Q: How does an antibody grip a site where greasy strand residues alternate with polar ones, with glutamates and lysines close by? That is the problem posed by this DUF2249 domain-containing protein from Bacteroidota.

The target is: MPTEKQEEIILNIPKVEPQQKHALIFKVFETQQPGASFIIHNNHDPKPVFYQLQALHGDTFSWDYLQQGPQWWDIRVSKNLESSK

The starting Fv is: VH: EVQLVQSGAEVKKPGASVKVSCKASGYSISGSHLHWVRQAPGQGLEWIGGIDVGNDETKYRQKFQGRVTMTADTSTSTVYMELSSLRSEDTAVYYCARLRMTLSIGYITYTIAVWGQGTLVTVSS VL: DVQVTQSPSSLSASVGDRVTITCRSSQSLDDSDGDSGLSWYLHKPGKAPQLLIFEIDSQASGVPDRFSGSGSGTDFTLTISSLQPEDFATYYCMQSRGLRLTFGQGTKVEIK

Modelled complex:
């Protein structure tokens, strides 16, 4: 049977105050349930966020480019399904 | 991927009611917003209303208030729109639509990201 | 409800032309309430509408670069920089304040 997912949201980063951009992304990631995802929509490659998430959370997520410029970058960030420890 | 699959075409007489179903697959409908939009022949897109599946709160365009009821059944991932007291001008293709939330600092906006295939409802004598 | 009015209602154009469609709202959409925004859709007969632009000027994923949006307050514009054969369709703007949606009347773009 297919597994139903939490509804996917878009973070429209260019319209977020510069000081709040990273905080918003990290807050959304940390509150997502296993198997959920969100989309980062940005006007440049947010690759530094990937490295920061990896440093804090390891290989607990995936990072999939849906669009790679030249004007817009769209990345699906997915929190892995977690089996009990 | 997420899909919205609607029930089939219907032919109704004036004064009758029609109930169109819209089944979601690939995601939970809890906490989502499902809306209905129609297009009559030769006309533009017209919003009918929507339901917040999380709390069953509905919003209807004023011209449909009193004739439309929207409901959700989370156990089957299905939403319904029922339109009563049908008239010939209600002949249209009816779409269900899932809203997608976009977050920006200080506000939230919604767009329609996923549409059902449409259901033709024909009202004729 | 907030009304939105499109102009023109139809236009004829050739492949390669620059096309501009305007949308005017009855109230400013600059409100930071967190539930308003302007989006643009493409609609062809027999198919479901397709999102092109969200939040005034953000392209939906997979939408060609020739589609751009602009505007603020009550005045908004969709621009197609170089019209292609697949772009002959009807275009709609939509606003979503208060989770009450309003579509413009549509602009039919036809081949000259």
């Amino acid at each position: 049977m297919p597994t139903e997912k939490q509804e996917e949201i878009i973070l429209n980063i260019p319209k977020v105050e510069p000081q709040q951009k990273h905080a918003l992304i990290f807050k959304v990631f940390e509150t997502q349930q296993p198997g959920a995802s969100f989309i980062i929509h940005n006007n440049h490659d947010p690759k530094p966020v990937f490295y920061q998430l990896q440093a804090l959370h390891g290989d607990t997520f995936s990072w999939d480019y849906l669009q790679q410029g030249p004007q817009w970058w769209d990345i699906r960030v997915s929190k892995n399904l977690e089996s009990s420890k | 991927e997420v899909q919205l699959v609607q029930s089939g075409a219907e032919v109704k007489k004036p004064g009758a009611s029609v109930k169109v179903s819209c089944k979601a697959s690939g995601y939970s409908i809890s906490g989502s917003h499902l809306h209905w939009v129609r297009q009559a022949p030769g006309q533009g897109l017209e919003w009918i209303g929507g339901i917040d599946v999380g709390n069953d709160e509905t919003k209807y365009r004023q011209k449909f208030q009193g004739r439309v009821t929207m409901t959700a059944d989370t156990s089957t991932s299905t939403v319904y729109m029922e339109l009563s007291s049908l008239r010939s001008e209600d002949t249209a293709v009816y779409y269900c639509a899932r809203l997608r939330m976009t977050l920006s600092i200080g506000y939230i906006t919604y767009t329609i990201a996923v549409w059902g295939q449409g259901t033709l409802v024909t009202v004729s004598s | 409800d907030v009304q939105v009015t499109q102009s023109p209602s139809s236009l004829s154009a050739s492949v390669g032309d620059r096309v501009t469609i305007t949308c005017r709202s009855s109230q400013s959409l600059d409100d930071s309430d967190g539930d308003s925004g302007l989006s643009w859709y493409l609609h062809k007969p027999g198919k479901a509408p397709q999102l092109l632009i969200f939040e005034i000027d953000s392209q939906a994923s997979g939408v060609p670069d020739r589609f751009s949006g602009s505007g603020s307050g009550t005045d908004f514009t969709l621009t197609i920089s170089s019209l292609q054969p697949e772009d002959f369709a009807t275009y709609y703007c939509m606003q979503s304040r208060g989770l009450r949606l309003t579509f413009g009347q549509g602009t039919k773009v036809e081949i000259k």

A: It has to cover the hydrophobic side chains while finding partners for the polar groups it buries. Every structure and outcome here is computed, not measured. Numbering runs sequentially along each chain, VH and VL mark the binder's residues, and each design is built on and compared with the best so far, called the reference.

Q: Quick check on VH S28F + VH L103I: gain, loss, or wash?

A: A predicted wash, so the start remains the reference. VH F28 trades a backbone hydrogen bond with target K5 for packing against target E4. VH I103 keeps the leucine's backbone bonds to target I10 and N12 and its contacts with target I9 and L11, and also reaches target L24.

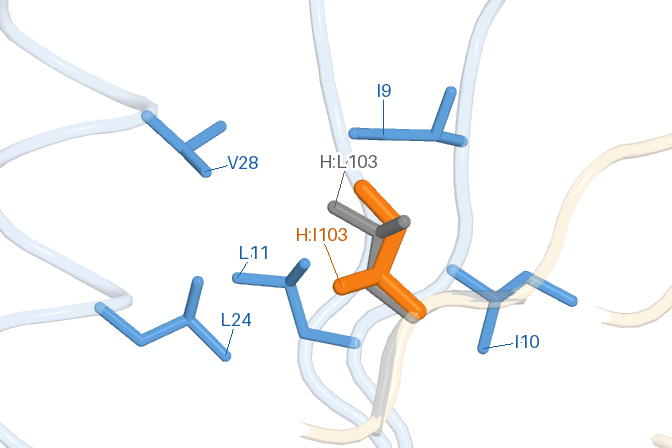
VH L103I beside target I9, I10, L11 and L24, with the old side chain gray, the new one orange and the target's residues blue. Here and below, any dashes link polar atoms that lie close in one sampled model; the discussion ignores those that don't recur across predictions.

Q: Is VH T102L + VL S61H deleterious to binding?

A: Yes, it is predicted to be, and neither swap stays. In the reference, VH T102 rests against target I10 and VL S61 against target D74. The larger side chains may crowd these spots, but no reliable pose emerges, and the pair cannot tell us which is responsible.

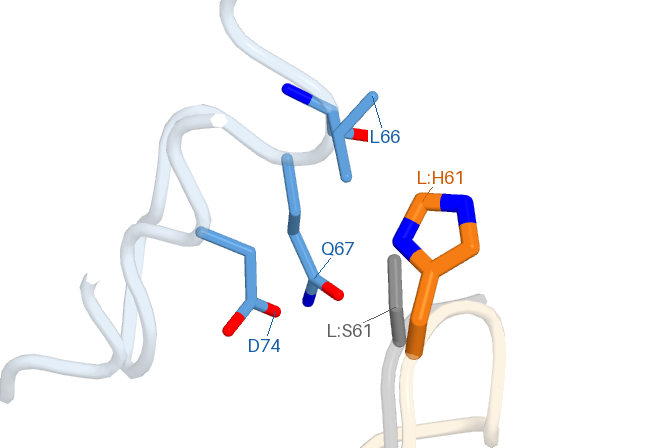
VL S61H near target L66, Q67 and D74.

Q: How would you describe the impact of VL F54N?

A: Strongly negative in the prediction, so it is dropped. This framework phenylalanine lies against target I10 and H41. The variant cannot be placed with confidence, but a small, polar asparagine is probably a poor substitute for a ring covering those side chains.

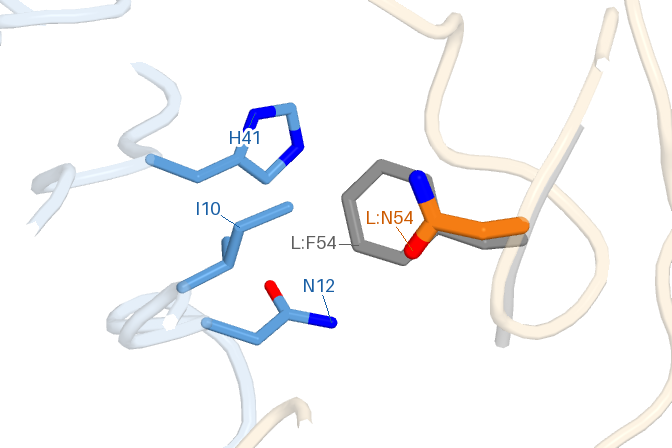
VL F54N near target I10, N12 and H41.

Q: Gain, loss, or wash for VL S58R?

A: A large predicted loss, and the serine stays. VL S58 hydrogen-bonds to target N12 while tucked against target H41. Arginine may be too long for that space, and its charge may be unwelcome near target K15, though there is no dependable pose to confirm either idea.

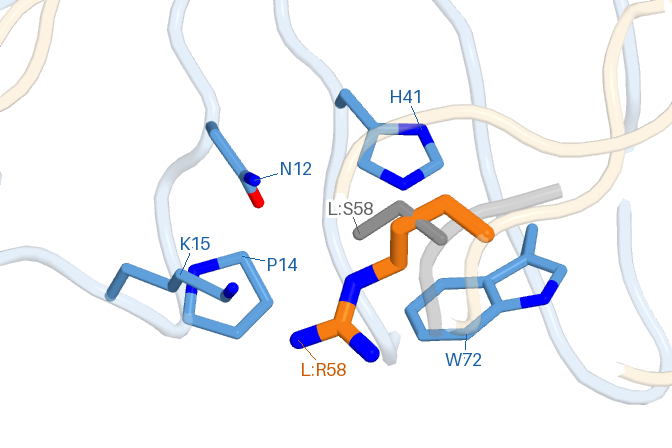
VL S58R among target N12, K15, H41 and W72.

Q: Does VH I105G harm binding?

A: No, it is predicted to help, and this design becomes the reference. The isoleucine touches target V16 and Q20, whereas the glycine makes a backbone-to-backbone hydrogen bond with target K15. Removing the branched side chain plausibly lets CDR-H3 bend or approach closely enough to make that bond.

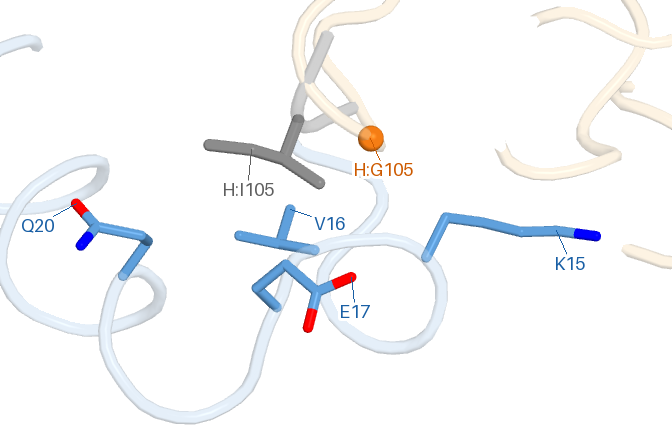
VH I105G beside target K15, V16 and Q20.

Q: What impact does VH R100F have?

A: Negligible, by the prediction, so it is not kept. Either side chain lies against target I10, but the pose moves. VL Q59 gains hydrogen bonds to target H41 and W72, and VL S61 bonds to target H41. Meanwhile VL F54 leaves target I10, and the bonds from VH S32 to target E7 and VL G62 to target Q67 disappear. These changes may cancel out.

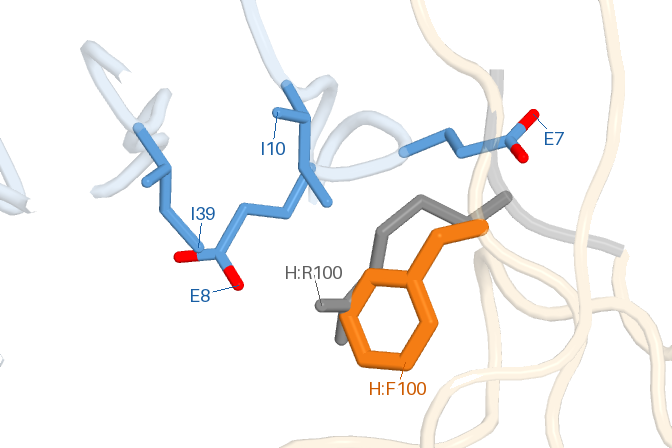
VH R100F near target E7, E8, I10 and I39.

Q: Is VL D35E a gain, a loss, or a wash?

A: A computed wash, leaving the reference unchanged. Neither acid at this CDR-L1 position holds a lasting contact with the target, so the extra methylene seems to have little to act on.

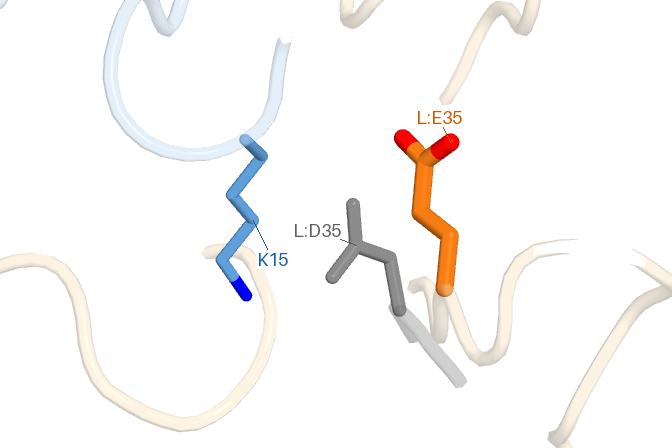
VL D35E with target K15.

Q: Is VH R100N + VH T102L deleterious?

A: Yes, binding is expected to weaken, and the pair is set aside. Both positions still touch target I10, but VL F54 no longer does, and the bonds from VH S32 to target E7 and VL G62 to target Q67 go. New contacts elsewhere with target E7, Q71 and D74 apparently fail to compensate.

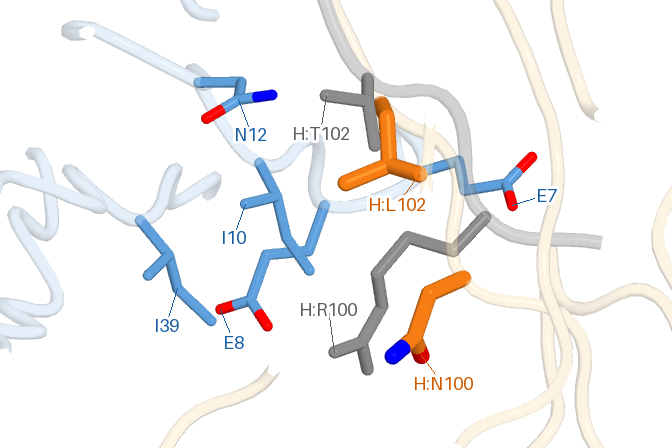
VH R100N + VH T102L near target E8, I10, N12 and I39.

Q: How would you describe the effect of VH S28A?

A: Most likely negligible, going by the prediction, so the serine remains. Its backbone bond with target K5 gives way to a glancing contact, and VH S32 loses its bond to target E7. That suggests this CDR-H1 edge carries little of the load.

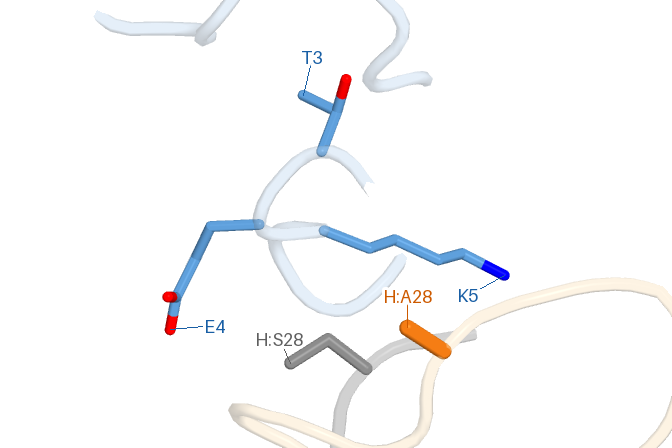
VH S28A beside target T3, E4 and K5.

Q: Quick check on VH L99N + VH T102L: gain, loss, or wash?

A: A predicted loss, so the reference holds. VH position 99 only grazes target E7 either way, and VH L102 still meets target I10. VL Q59 gains a bond to target W72, but VL F54 again loses target I10. VH T102L is common to three losing pairs, which makes it suspect, although none of them isolates it.

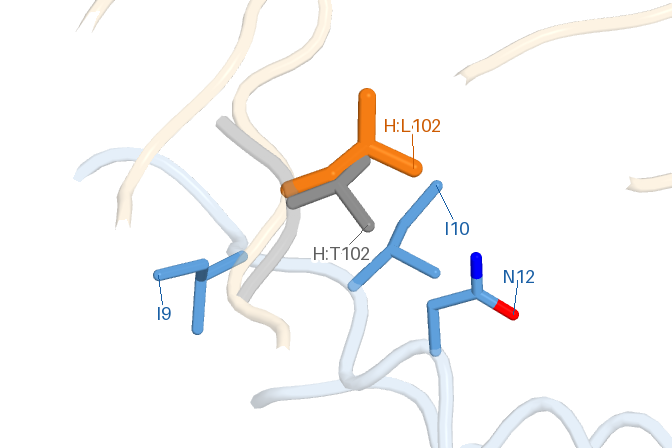
VH T102L beside target I9, I10 and N12.

Q: Is VH R100Q + VH M101K detrimental?

A: No, it is modelled as advantageous, and both swaps join VH I105G in the reference. VH Q100 stays against target I10 and adds a hydrogen bond to the backbone of target E8. VH K101, whose long aliphatic stem can stand in for methionine, preserves the packing with target I9 and the backbone bond with target I10. The added bond may explain the gain, but the credit belongs to the pair.

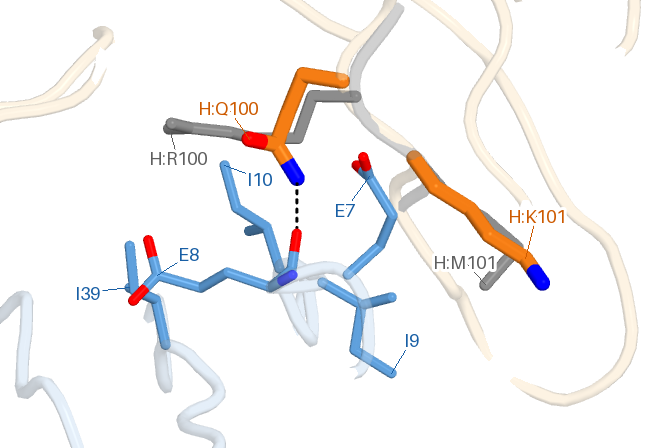
VH R100Q + VH M101K along target E7, E8, I9 and I10.

Q: What is the impact of VH A113T?

A: Positive in the prediction, making this the new reference. The alanine has no stable target contact and the threonine merely brushes target I10, but the pose changes. Salt bridges form from VH R98 to target E8 and from VH K101 to target E7. The benefit is probably indirect, with those bridges outweighing both the approach of VH R98 to the like-charged target R76 and the lost bond from VL G62 to target Q67.

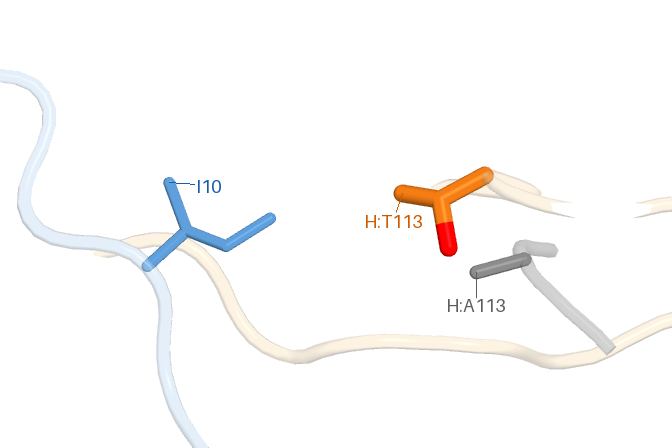
VH A113T with target I10.

Q: And VH L103I alone: gain, loss, or wash?

A: A wash as modelled, so the leucine stays. The backbone bonds to target I10 and N12 persist while side-chain packing moves from target L11 to I9. VL E55 also shifts its packing from target N12 to K15. Either aliphatic isomer seems adequate at VH position 103 while the backbone stays paired.

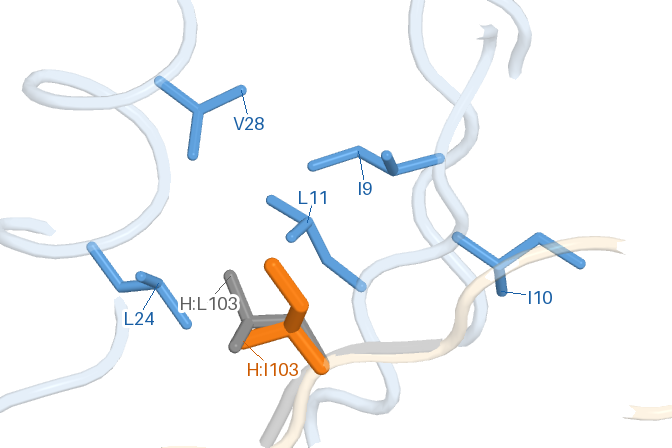
VH L103I among target I9, I10, L11 and L24.

Q: Does VH N55D hurt binding?

A: No, it is predicted to be neutral and is not carried forward. Neither the amide nor the acid engages the target consistently, so the new charge in CDR-H2 probably stays solvated.

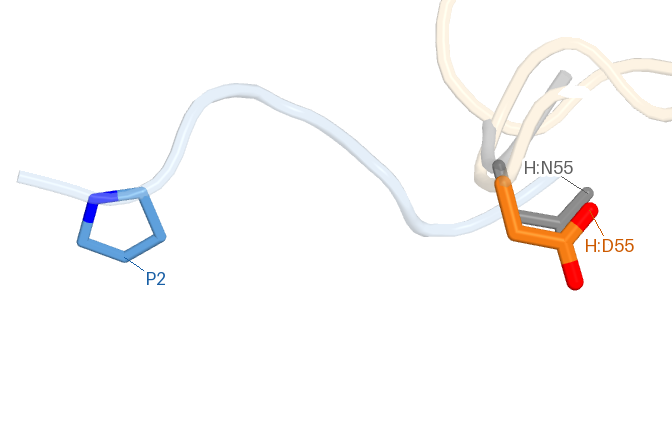
VH N55D with target P2.

Q: How would you describe the impact of VL D57F?

A: Negative, according to the prediction, so the aspartate remains. Its salt bridge with target K15 becomes simple packing of a ring against the lysine. VL E55 picks up a salt bridge to that lysine, but this apparently does not make up the difference.

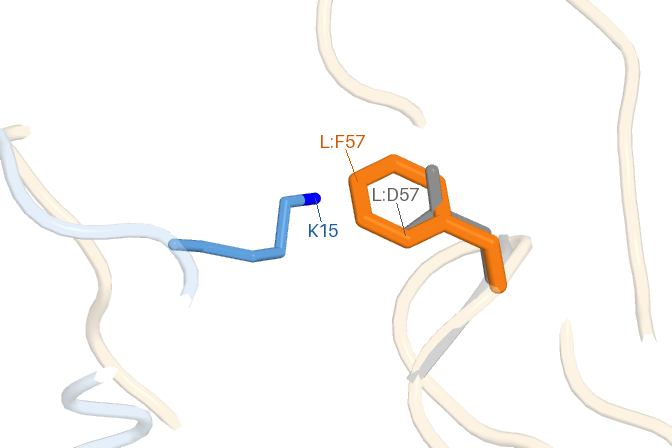
VL D57F beside target K15.

Q: Gain, loss, or wash for VL S61Y?

A: A large predicted loss, and the reference stands. The serine's hydrogen bond to target D74 is replaced by tyrosine packing against target L66, Q67 and D74. Other VL contacts form and VH R98 moves away from target R76, yet VH S104 loses target K15 and VH Y110 loses its bond to target E7. Bulk here may disturb the wider fit, which would also agree with the losing pair containing VL S61H.

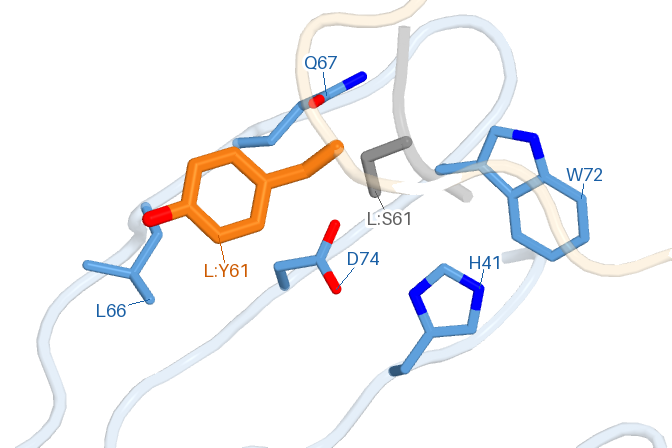
VL S61Y among target H41, L66, Q67 and D74.

Q: Which design comes out best overall?

A: The one carrying VH R100Q + VH M101K + VH I105G + VH A113T. It is predicted to be far better than the start, with a confidently modelled interface.

Its sequence is: VH: EVQLVQSGAEVKKPGASVKVSCKASGYSISGSHLHWVRQAPGQGLEWIGGIDVGNDETKYRQKFQGRVTMTADTSTSTVYMELSSLRSEDTAVYYCARLQKTLSGGYITYTITVWGQGTLVTVSS VL: DVQVTQSPSSLSASVGDRVTITCRSSQSLDDSDGDSGLSWYLHKPGKAPQLLIFEIDSQASGVPDRFSGSGSGTDFTLTISSLQPEDFATYYCMQSRGLRLTFGQGTKVEIK

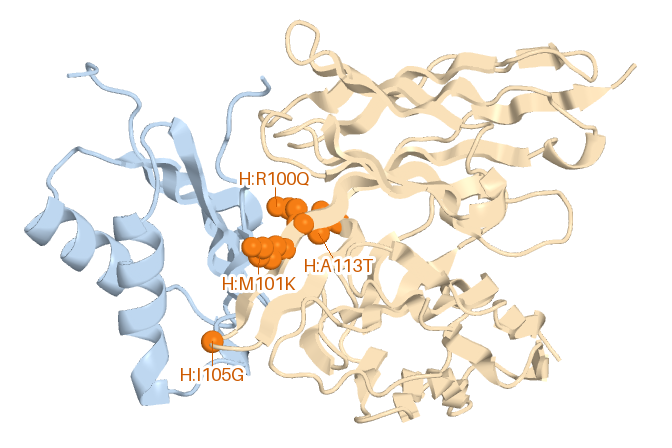
The whole final complex, with the target pale blue, the binder pale orange and the side chains that differ from the start as orange spheres.

Q: So what does this target want from a binder?

A: The predictions favor a CDR-H3 whose backbone pairs with target I10 and N12 through VH positions 101 and 103. Around that pairing they favor glutamine at VH 100 together with lysine at VH 101, leucine or isoleucine at VH 103, and glycine at VH 105. Threonine at VH 113 goes with a pose in which basic side chains meet target E7 and E8.

On VL, they favor an aromatic ring at 54, an acid at 57 facing target K15, and small hydrogen-bonding serines at 58 and 61 for target N12 and D74. The swaps at VH 28, VH 55 and VL 35 make little predicted difference. The changes to avoid are bulk at VL 58 or 61, loss of the VL 54 ring or the VL 57 charge and, less certainly, leucine in place of VH T102.